Designing a nanobody against a UPAR/Ly6 domain

A protein surface that mixes nonpolar side chains, charges and exposed backbone poses a chemical problem: a binder must cover the greasy parts without stripping polar groups of water and leaving them unpaired. Here that surface belongs to a UPAR/Ly6 domain-containing protein from Boreoeutheria, and the binder is a nanobody. Nothing has been measured; all structures and effects on binding are model predictions.

Target sequence: MRGQEQILEKIASKCYFSASTGDELSVDDRHLPEIIQCRTCHIQFPREKCSRGRGLCIAVKEEACTTGKIFKNDGTLWLTFRGCLKNCANVNNIKWSVYLVNFRCCRSHDLCNEDI

Starting nanobody: QVQLVESGGGSVQAGGSLRLSCAASGRNSGFEIVAWFRQAPGKERENVAVIAWDKDRTYYAESVKGRFTISRDNAKNTVYLQMNSLKPEDTAVYYCAAEERLAGPGIGGISIYYWGQGTQVTVSS

Here is the predicted structure of the unmutated complex.
Amino acid sequence: MRGQEQILEKIASKCYFSASTGDELSVDDRHLPEIIQCRTCHIQFPREKCSRGRGLCIAVKEEACTTGKIFKNDGTLWLTFRGCLKNCANVNNIKWSVYLVNFRCCRSHDLCNEDI
Amino acid sequence: QVQLVESGGGSVQAGGSLRLSCAASGRNSGFEIVAWFRQAPGKERENVAVIAWDKDRTYYAESVKGRFTISRDNAKNTVYLQMNSLKPEDTAVYYCAAEERLAGPGIGGISIYYWGQGTQVTVSS
């Protein structure tokens, strides 16, 4: 097993933690589905398919599908990750070590985070 | 090795009922959450119902609310989907799926890790 992958999983896990402590998403749309399915991917390098952790998660009330992108300090994309996130909010430039992380959230339809 | 086995599928006329079962075996002590999915021909697989780690919390797709009931038998390690008032649009292969919950504060959702082989439900006219 490559230690590089274990390090990347810890980084992605910490990015989920940072996003989950952000502002609570408030949505006043009574027509949003009670459950949706979202794409999971723990590690995806630019222009590649998901390297590790490809699957599905189910987002329930107050949760959403998310896509997170981790940028190096020179602005280049390093990693993308996808999953379900409680209190998901669209947030740019969350600082994590030398990296910047952007989150996008959607809840409109199954697998909506594949396009964001 | 973990196995999920669905049963109870079959053919029924519109308005009828079926009860699906999902029995878990193997190293399944961590499977407190089960979901039912379905896939009709030419369509993507969709989540139908969820029973969470707290069995008082159940969730349903809008298309089945009031008609389907998900439940759990703690002694048999089995989850059921009671399907009433069946419609032709309920025709699909039904899959049970079991979760592995992601750890950490604020992480949401129910990660699907295990799938059964599926059971066919056909609802005529």
């Amino acid at each position: 097993m490559r230690g590089q992958e274990q390090i990347l999983e810890k980084i992605a896990s910490k990015c989920y933690f940072s996003a989950s402590t952000g502002d609570e998403l408030s949505v006043d749309d009574r027509h949003l589905p009670e459950i949706i399915q979202c794409r999971t991917c723990h590690i995806q390098f630019p222009r590649e398919k998901c390297s590790r952790g490809r699957g599905l998660c189910i987002a329930v009330k107050e949760e959403a599908c998310t896509t997170g992108k981790i940028f190096k300090n020179d602005g280049t994309l390093w990693l993308t990750f996808r999953g379900c996130l409680k209190n998901c909010a669209n947030v740019n430039n969350i600082k994590w070590s030398v990296y910047l992380v952007n989150f996008r959230c959607c809840r409109s339809h199954d697998l909506c985070n594949e396009d964001i | 090795q973990v196995q999920l086995v669905e049963s109870g599928g079959g053919s029924v006329q519109a308005g009828g009922s079926l009860r699906l079962s999902c029995a878990a075996s193997g190293r399944n002590s961590g499977f407190e959450i089960v979901a039912w999915f379905r896939q009709a021909p030419g369509k993507e697989r969709e989540n139908v119902a969820v029973i969470a780690w707290d069995k008082d919390r159940t969730y349903y797709a809008e298309s089945v609310k009031g008609r389907f009931t998900i439940s759990r038998d703690n002694a048999k390690n089995t989850v059921y989907l009671q399907m009433n008032s069946l419609k032709p649009e309920d025709t699909a292969v039904y899959y049970c799926a079991a979760e592995e919950r992601l750890a950490g504060p604020g992480i949401g959702g129910i990660s699907i890790y295990y799938w059964g082989q599926g059971t066919q439900v056909t609802v005529s006219s």

Numbering is sequential along each chain, with no antibody scheme. Initially, the binder's CDR3 pairs its backbone with the target strand carrying L56 and I58. Binder residues F37, N47 and V50 pack around I58, while Y59, Y60 and K65 meet the target's E34 loop. Every change is made in the binder, and each variant is compared with the reference, the best design so far.

The G109F/S111A variant is predicted to bind less favorably than the starting reference. In CDR3, G109 had made a backbone hydrogen bond to target E63, and S111 had grazed target L56 and C57. The variant has no reliable pose. A bulky ring may not fit in place of glycine, though neither change is tested alone.

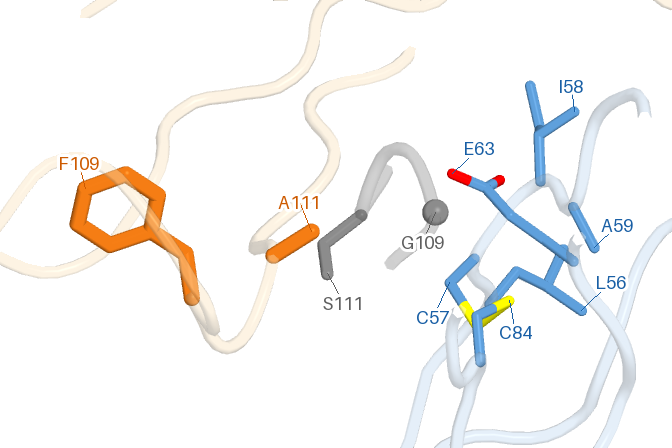
G109F/S111A near target L56, C57 and E63, with old side chains gray, new ones orange and target residues blue. The close-ups each come from a single predicted structure, whose polar contacts are dashed; the discussion ignores those that don't recur across predictions.

With P105F/I110R, the predicted interface is about as good as the reference's, and the pair is not kept. At CDR3 position 105, proline had no steady contact, whereas phenylalanine packs on target H42. R110 replaces isoleucine's backbone pairing with target I58 by another hydrogen bond to that backbone, adding a salt bridge to target E63. However, the pose shifts and binder N47 leaves I58, perhaps offsetting these gains.

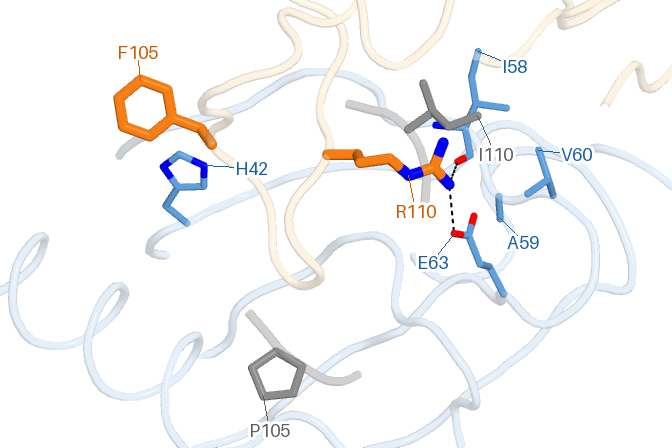
P105F/I110R with target H42, I58 and E63.

P105F alone is predicted to be a weaker binder than the reference. No dependable pose emerges. Although the proline makes no steady contact, its rigidity may help shape this version of the loop.

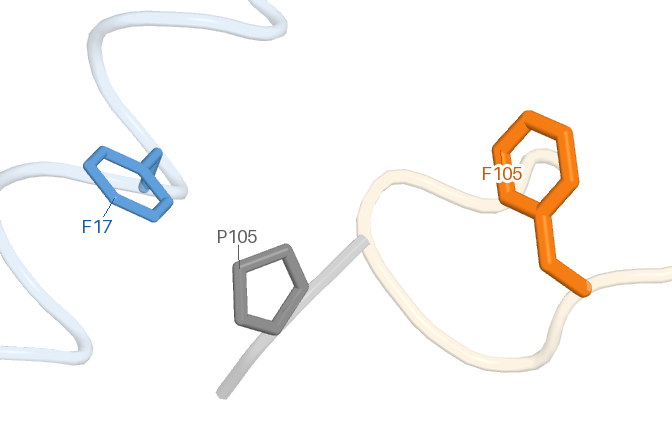
P105F beside target F17.

The I110R/I112L variant looks like a better binder in the model and becomes the reference. In a shifted pose, R110 trades isoleucine's backbone pairing for the salt bridge to target E63. L112 retains the backbone bond to target L56 and packs on both L56 and I58, where isoleucine packed only on I58. Binder V50 and I107 also gain target V60 and F81, respectively. Charge pairing and broader nonpolar contact plausibly both contribute.

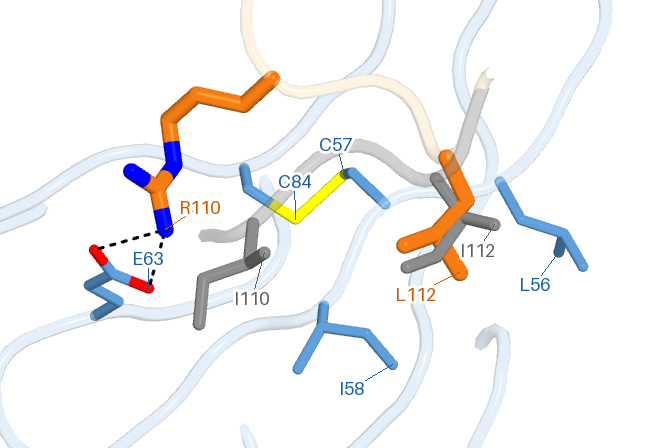
I110R/I112L with target L56, I58 and E63.

Owing to P105F/S111A, the modelled complex strengthens, and both changes are carried forward. P105 had only brushed target E9 and S13; F105 packs on target H42, whose flat ring suits an aromatic partner. A111, like serine, lightly touches target T40, L56 and C57. Binder E99 gains packing on C57 and a hydrogen bond to the I58 backbone, although N47 and V50 lose some packing. The value of P105F seems to depend on its neighbors.

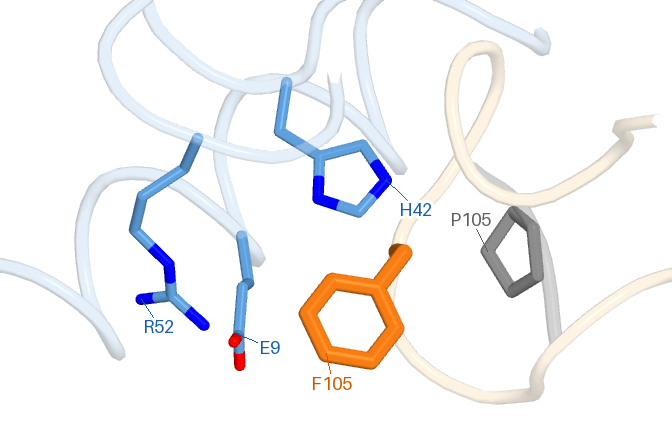
P105F with target E9, H42 and R52.

In the modelled complex, F105K is expected to bind far less favorably than the reference. Lysine gives up the packing on target H42 and merely grazes target E9, while binder E99 loses its contacts. This single change suggests that the ring now matters, and that a positive charge near a glutamate is no substitute.

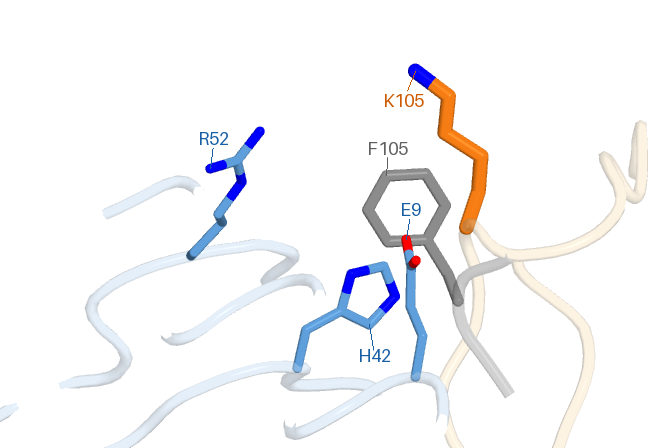
F105K with target E9, H42 and R52.

The computed interface of G109L/A111V is likely worse than the reference's. Glycine had scarcely touched the target, whereas L109 packs on its L8, A12 and H42. V111 packs on target G55 in place of alanine's light contacts. Yet binder I107 loses target F81, G83 and L85, so the added bulk may lever the loop off this nonpolar patch.

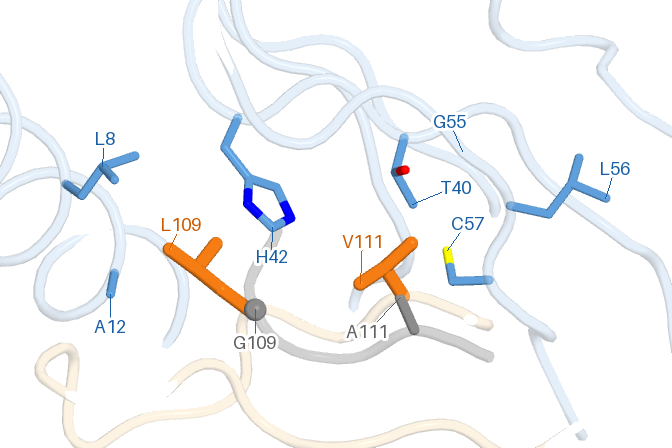
G109L/A111V with target L8, A12, H42 and G55.

E99D/R110E is expected to be a much weaker binder than the reference. Both original CDR3 residues hydrogen-bonded to the target I58 backbone, and R110 also paired with target E63. The model cannot place the variant with confidence. Aspartate may be too short, and E110 could repel E63.

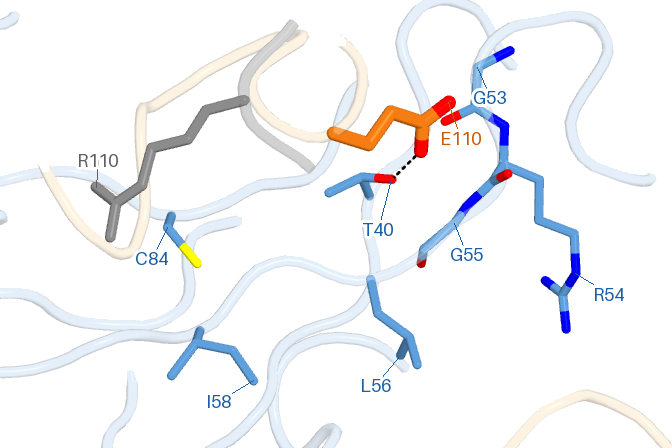
R110E with target L56, I58 and C84.

K55D looks, by prediction, like a better binder and becomes the reference. Neither lysine nor aspartate at this CDR2 position touches the target steadily, so the contacts do not explain the gain.

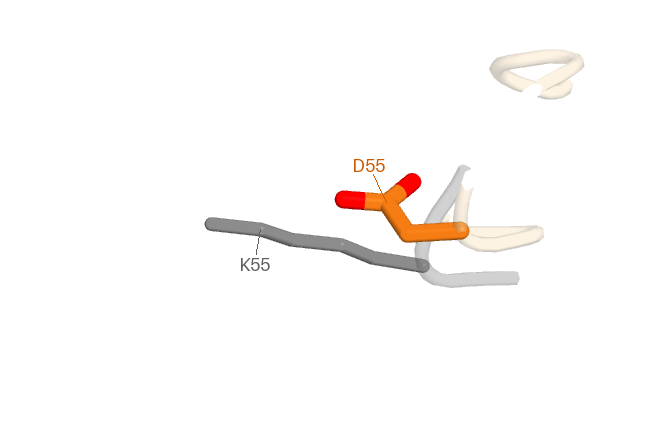
K55D, with no target residue close enough to draw.

With G104I, the predicted complex weakens greatly. This CDR3 glycine had brushed the target helix at E5 and E9, and isoleucine only brushes E9. Binder I107 loses target G83 and L85, and binder R45 loses its backbone bond to target Q37. The loop probably needs glycine's small size or flexibility here.

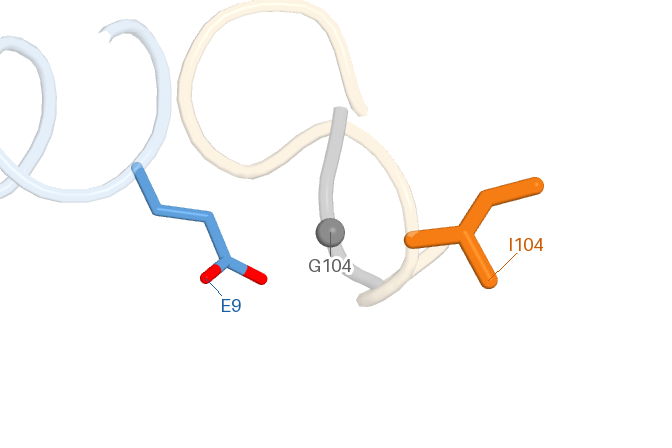
G104I beside target E9.

F105Y/R110H is computed to bind far less favorably than the reference. Tyrosine still packs on target H42, exchanging E5 for E9. H110 pairs its backbone with target I58 but makes no salt bridge to E63, and binder G108 loses its backbone bond to H42. Shorter and mostly neutral, histidine is probably a poor stand-in for arginine, though the tyrosine may share the blame.

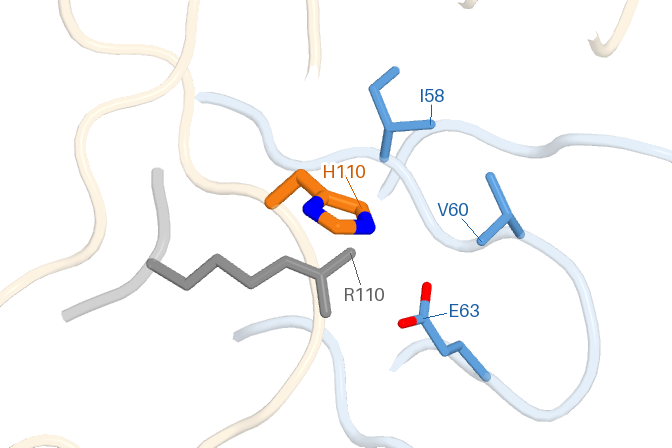
R110H with target I58, V60 and E63.

For A52R, the modelled interface is likely equal to the reference's, and alanine stays. This CDR2 position goes from no steady contact to a salt bridge with target E62, which binder R57 and Y59 also engage. Meanwhile, binder R45 loses its bond to target Q37. That loss, or the cost of taking charges out of water, may cancel the benefit.

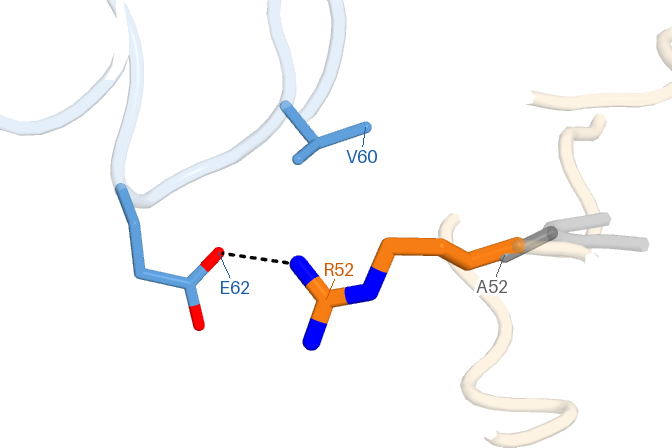
A52R with target V60 and E62.

E99Q/R110N is predicted to be a far weaker binder than the reference. No trustworthy pose remains to show whether the bonds to target I58 survive. Both amides can form hydrogen bonds, but neutral asparagine cannot replace the salt bridge to target E63, which may partly account for the decline.

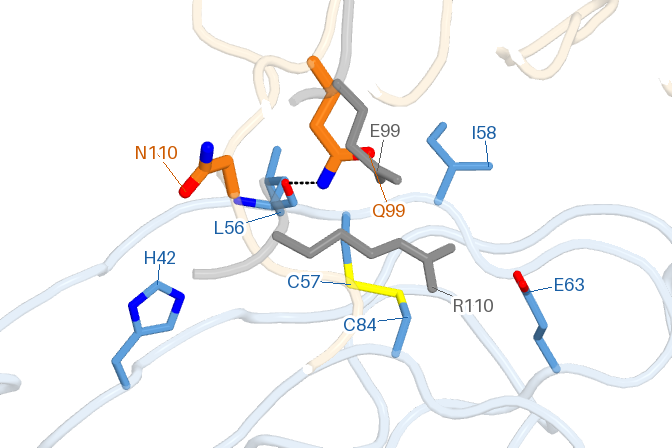
E99Q/R110N with target L56, I58 and E63.

The E99R/I107Y variant looks like a much worse binder in the model. R99 exchanges the bond to the target I58 backbone for a salt bridge with E63. I107 had packed on target F81, G83, L85 and F103, but tyrosine only skims C84. The pose shifts, and the framework contacts rearrange. The new charge pairing apparently cannot repay the lost packing.

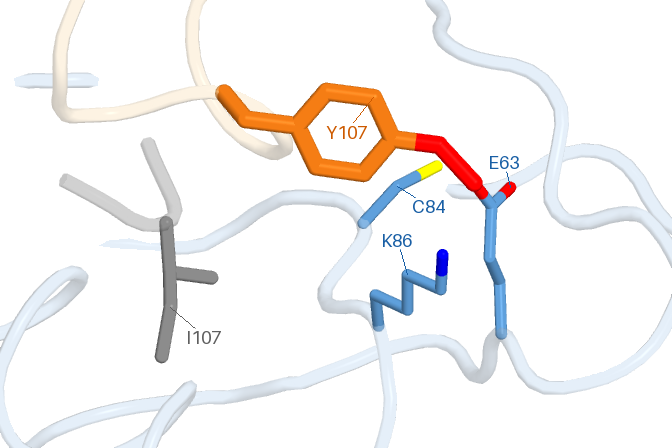
I107Y with target E63, C84 and K86.

Owing to Y59K/F105L, the computed complex weakens sharply. Y59, in CDR2, had covered target I35, V60 and K61, and F105 had rested on target E5 and H42. The variant's pose is uncertain. Both changes remove broad aromatic surfaces, and lysine might also repel K61, but their effects cannot be separated.

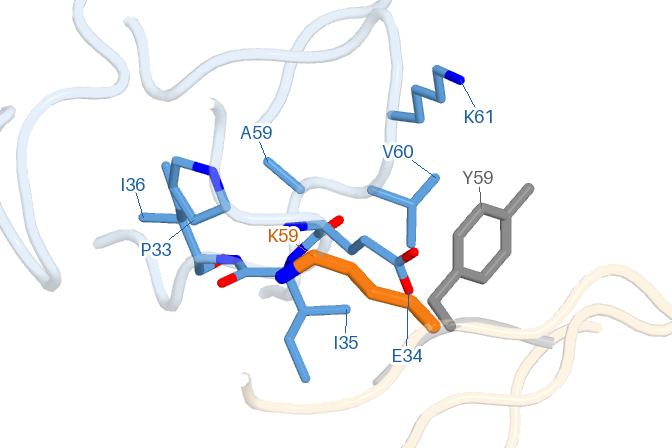
Y59K with target I35, V60 and K61.

The F105Q/G108D variant is predicted to bind much less favorably than the reference. D108 packs on and hydrogen-bonds to target H42, which glycine had bound through its backbone. Glutamine, however, abandons H42 and hardly reaches target E9, and binder I107 loses target F103. The resemblance to F105K suggests that losing the ring is part of the cost.

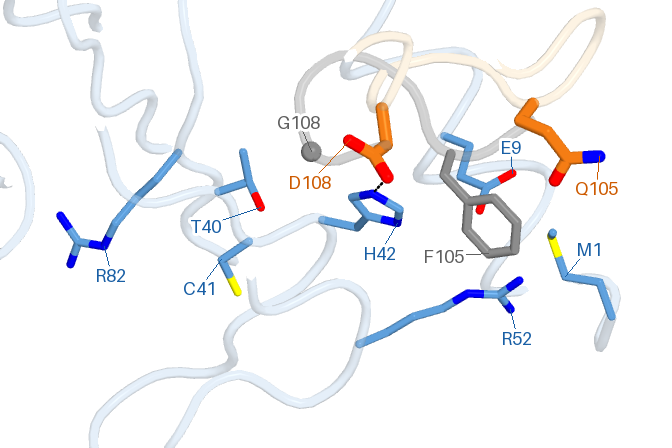
F105Q/G108D with target E9, H42 and R52.

With N28T/A103K, the predicted interface is likely better than the reference's, and both changes are kept. Position 28, in CDR1, has no steady contact before or after. In CDR3, K103 just reaches target E9, where alanine had no lasting contact, and binder G106 gains a backbone hydrogen bond to E9. Lysine may draw the loop toward the acidic helix, although its contribution is not isolated.

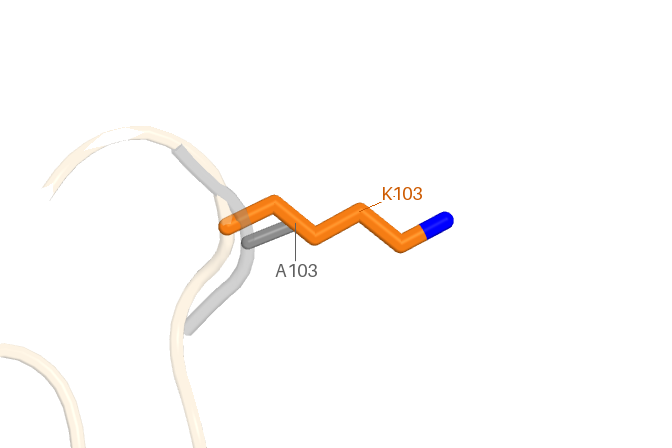
A103K, with no target residue close enough to draw.

This last variant is the best overall. It carries N28T/K55D/A103K/P105F/I110R/S111A/I112L and is predicted to bind far better than the start, with a confidently modelled interface.

Final nanobody: QVQLVESGGGSVQAGGSLRLSCAASGRTSGFEIVAWFRQAPGKERENVAVIAWDDDRTYYAESVKGRFTISRDNAKNTVYLQMNSLKPEDTAVYYCAAEERLKGFGIGGRALYYWGQGTQVTVSS

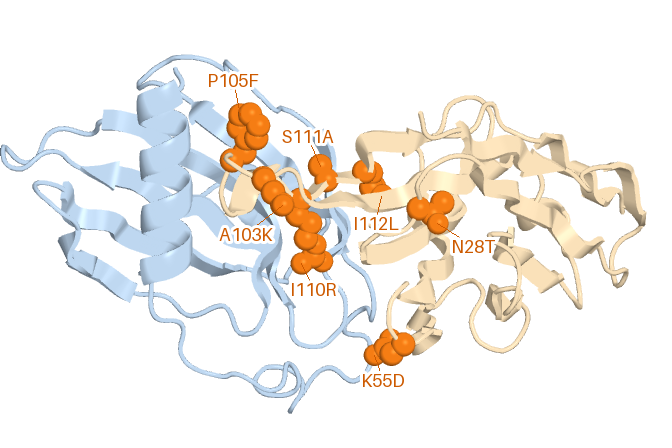
The final complex, with the target pale blue, the binder pale orange and the changed side chains as orange spheres.

The predictions favor a binder whose CDR3 carries much of the interface. Along the target's L56–I58 strand, they favor leucine at binder position 112 for packing, glutamate at 99 for hydrogen bonding, and arginine at 110 to reach both the I58 backbone and E63. With that arrangement in place, phenylalanine at 105 suits target H42, and isoleucine at 107 suits the patch around target F81, L85 and F103. Binder Y59 and the framework's F37 and N47 supply further packing around target I35, I58 and V60, while binder K65 pairs with target E34.

The predictions also favor keeping glycine at binder positions 104, 108 and 109 and a small residue at 111, although among these only G104 is changed alone. They argue against crowding the loop, replacing the ring at 105 with a flexible polar side chain, removing the positive charge at 110, or adding contacts that displace I107 from its nonpolar patch.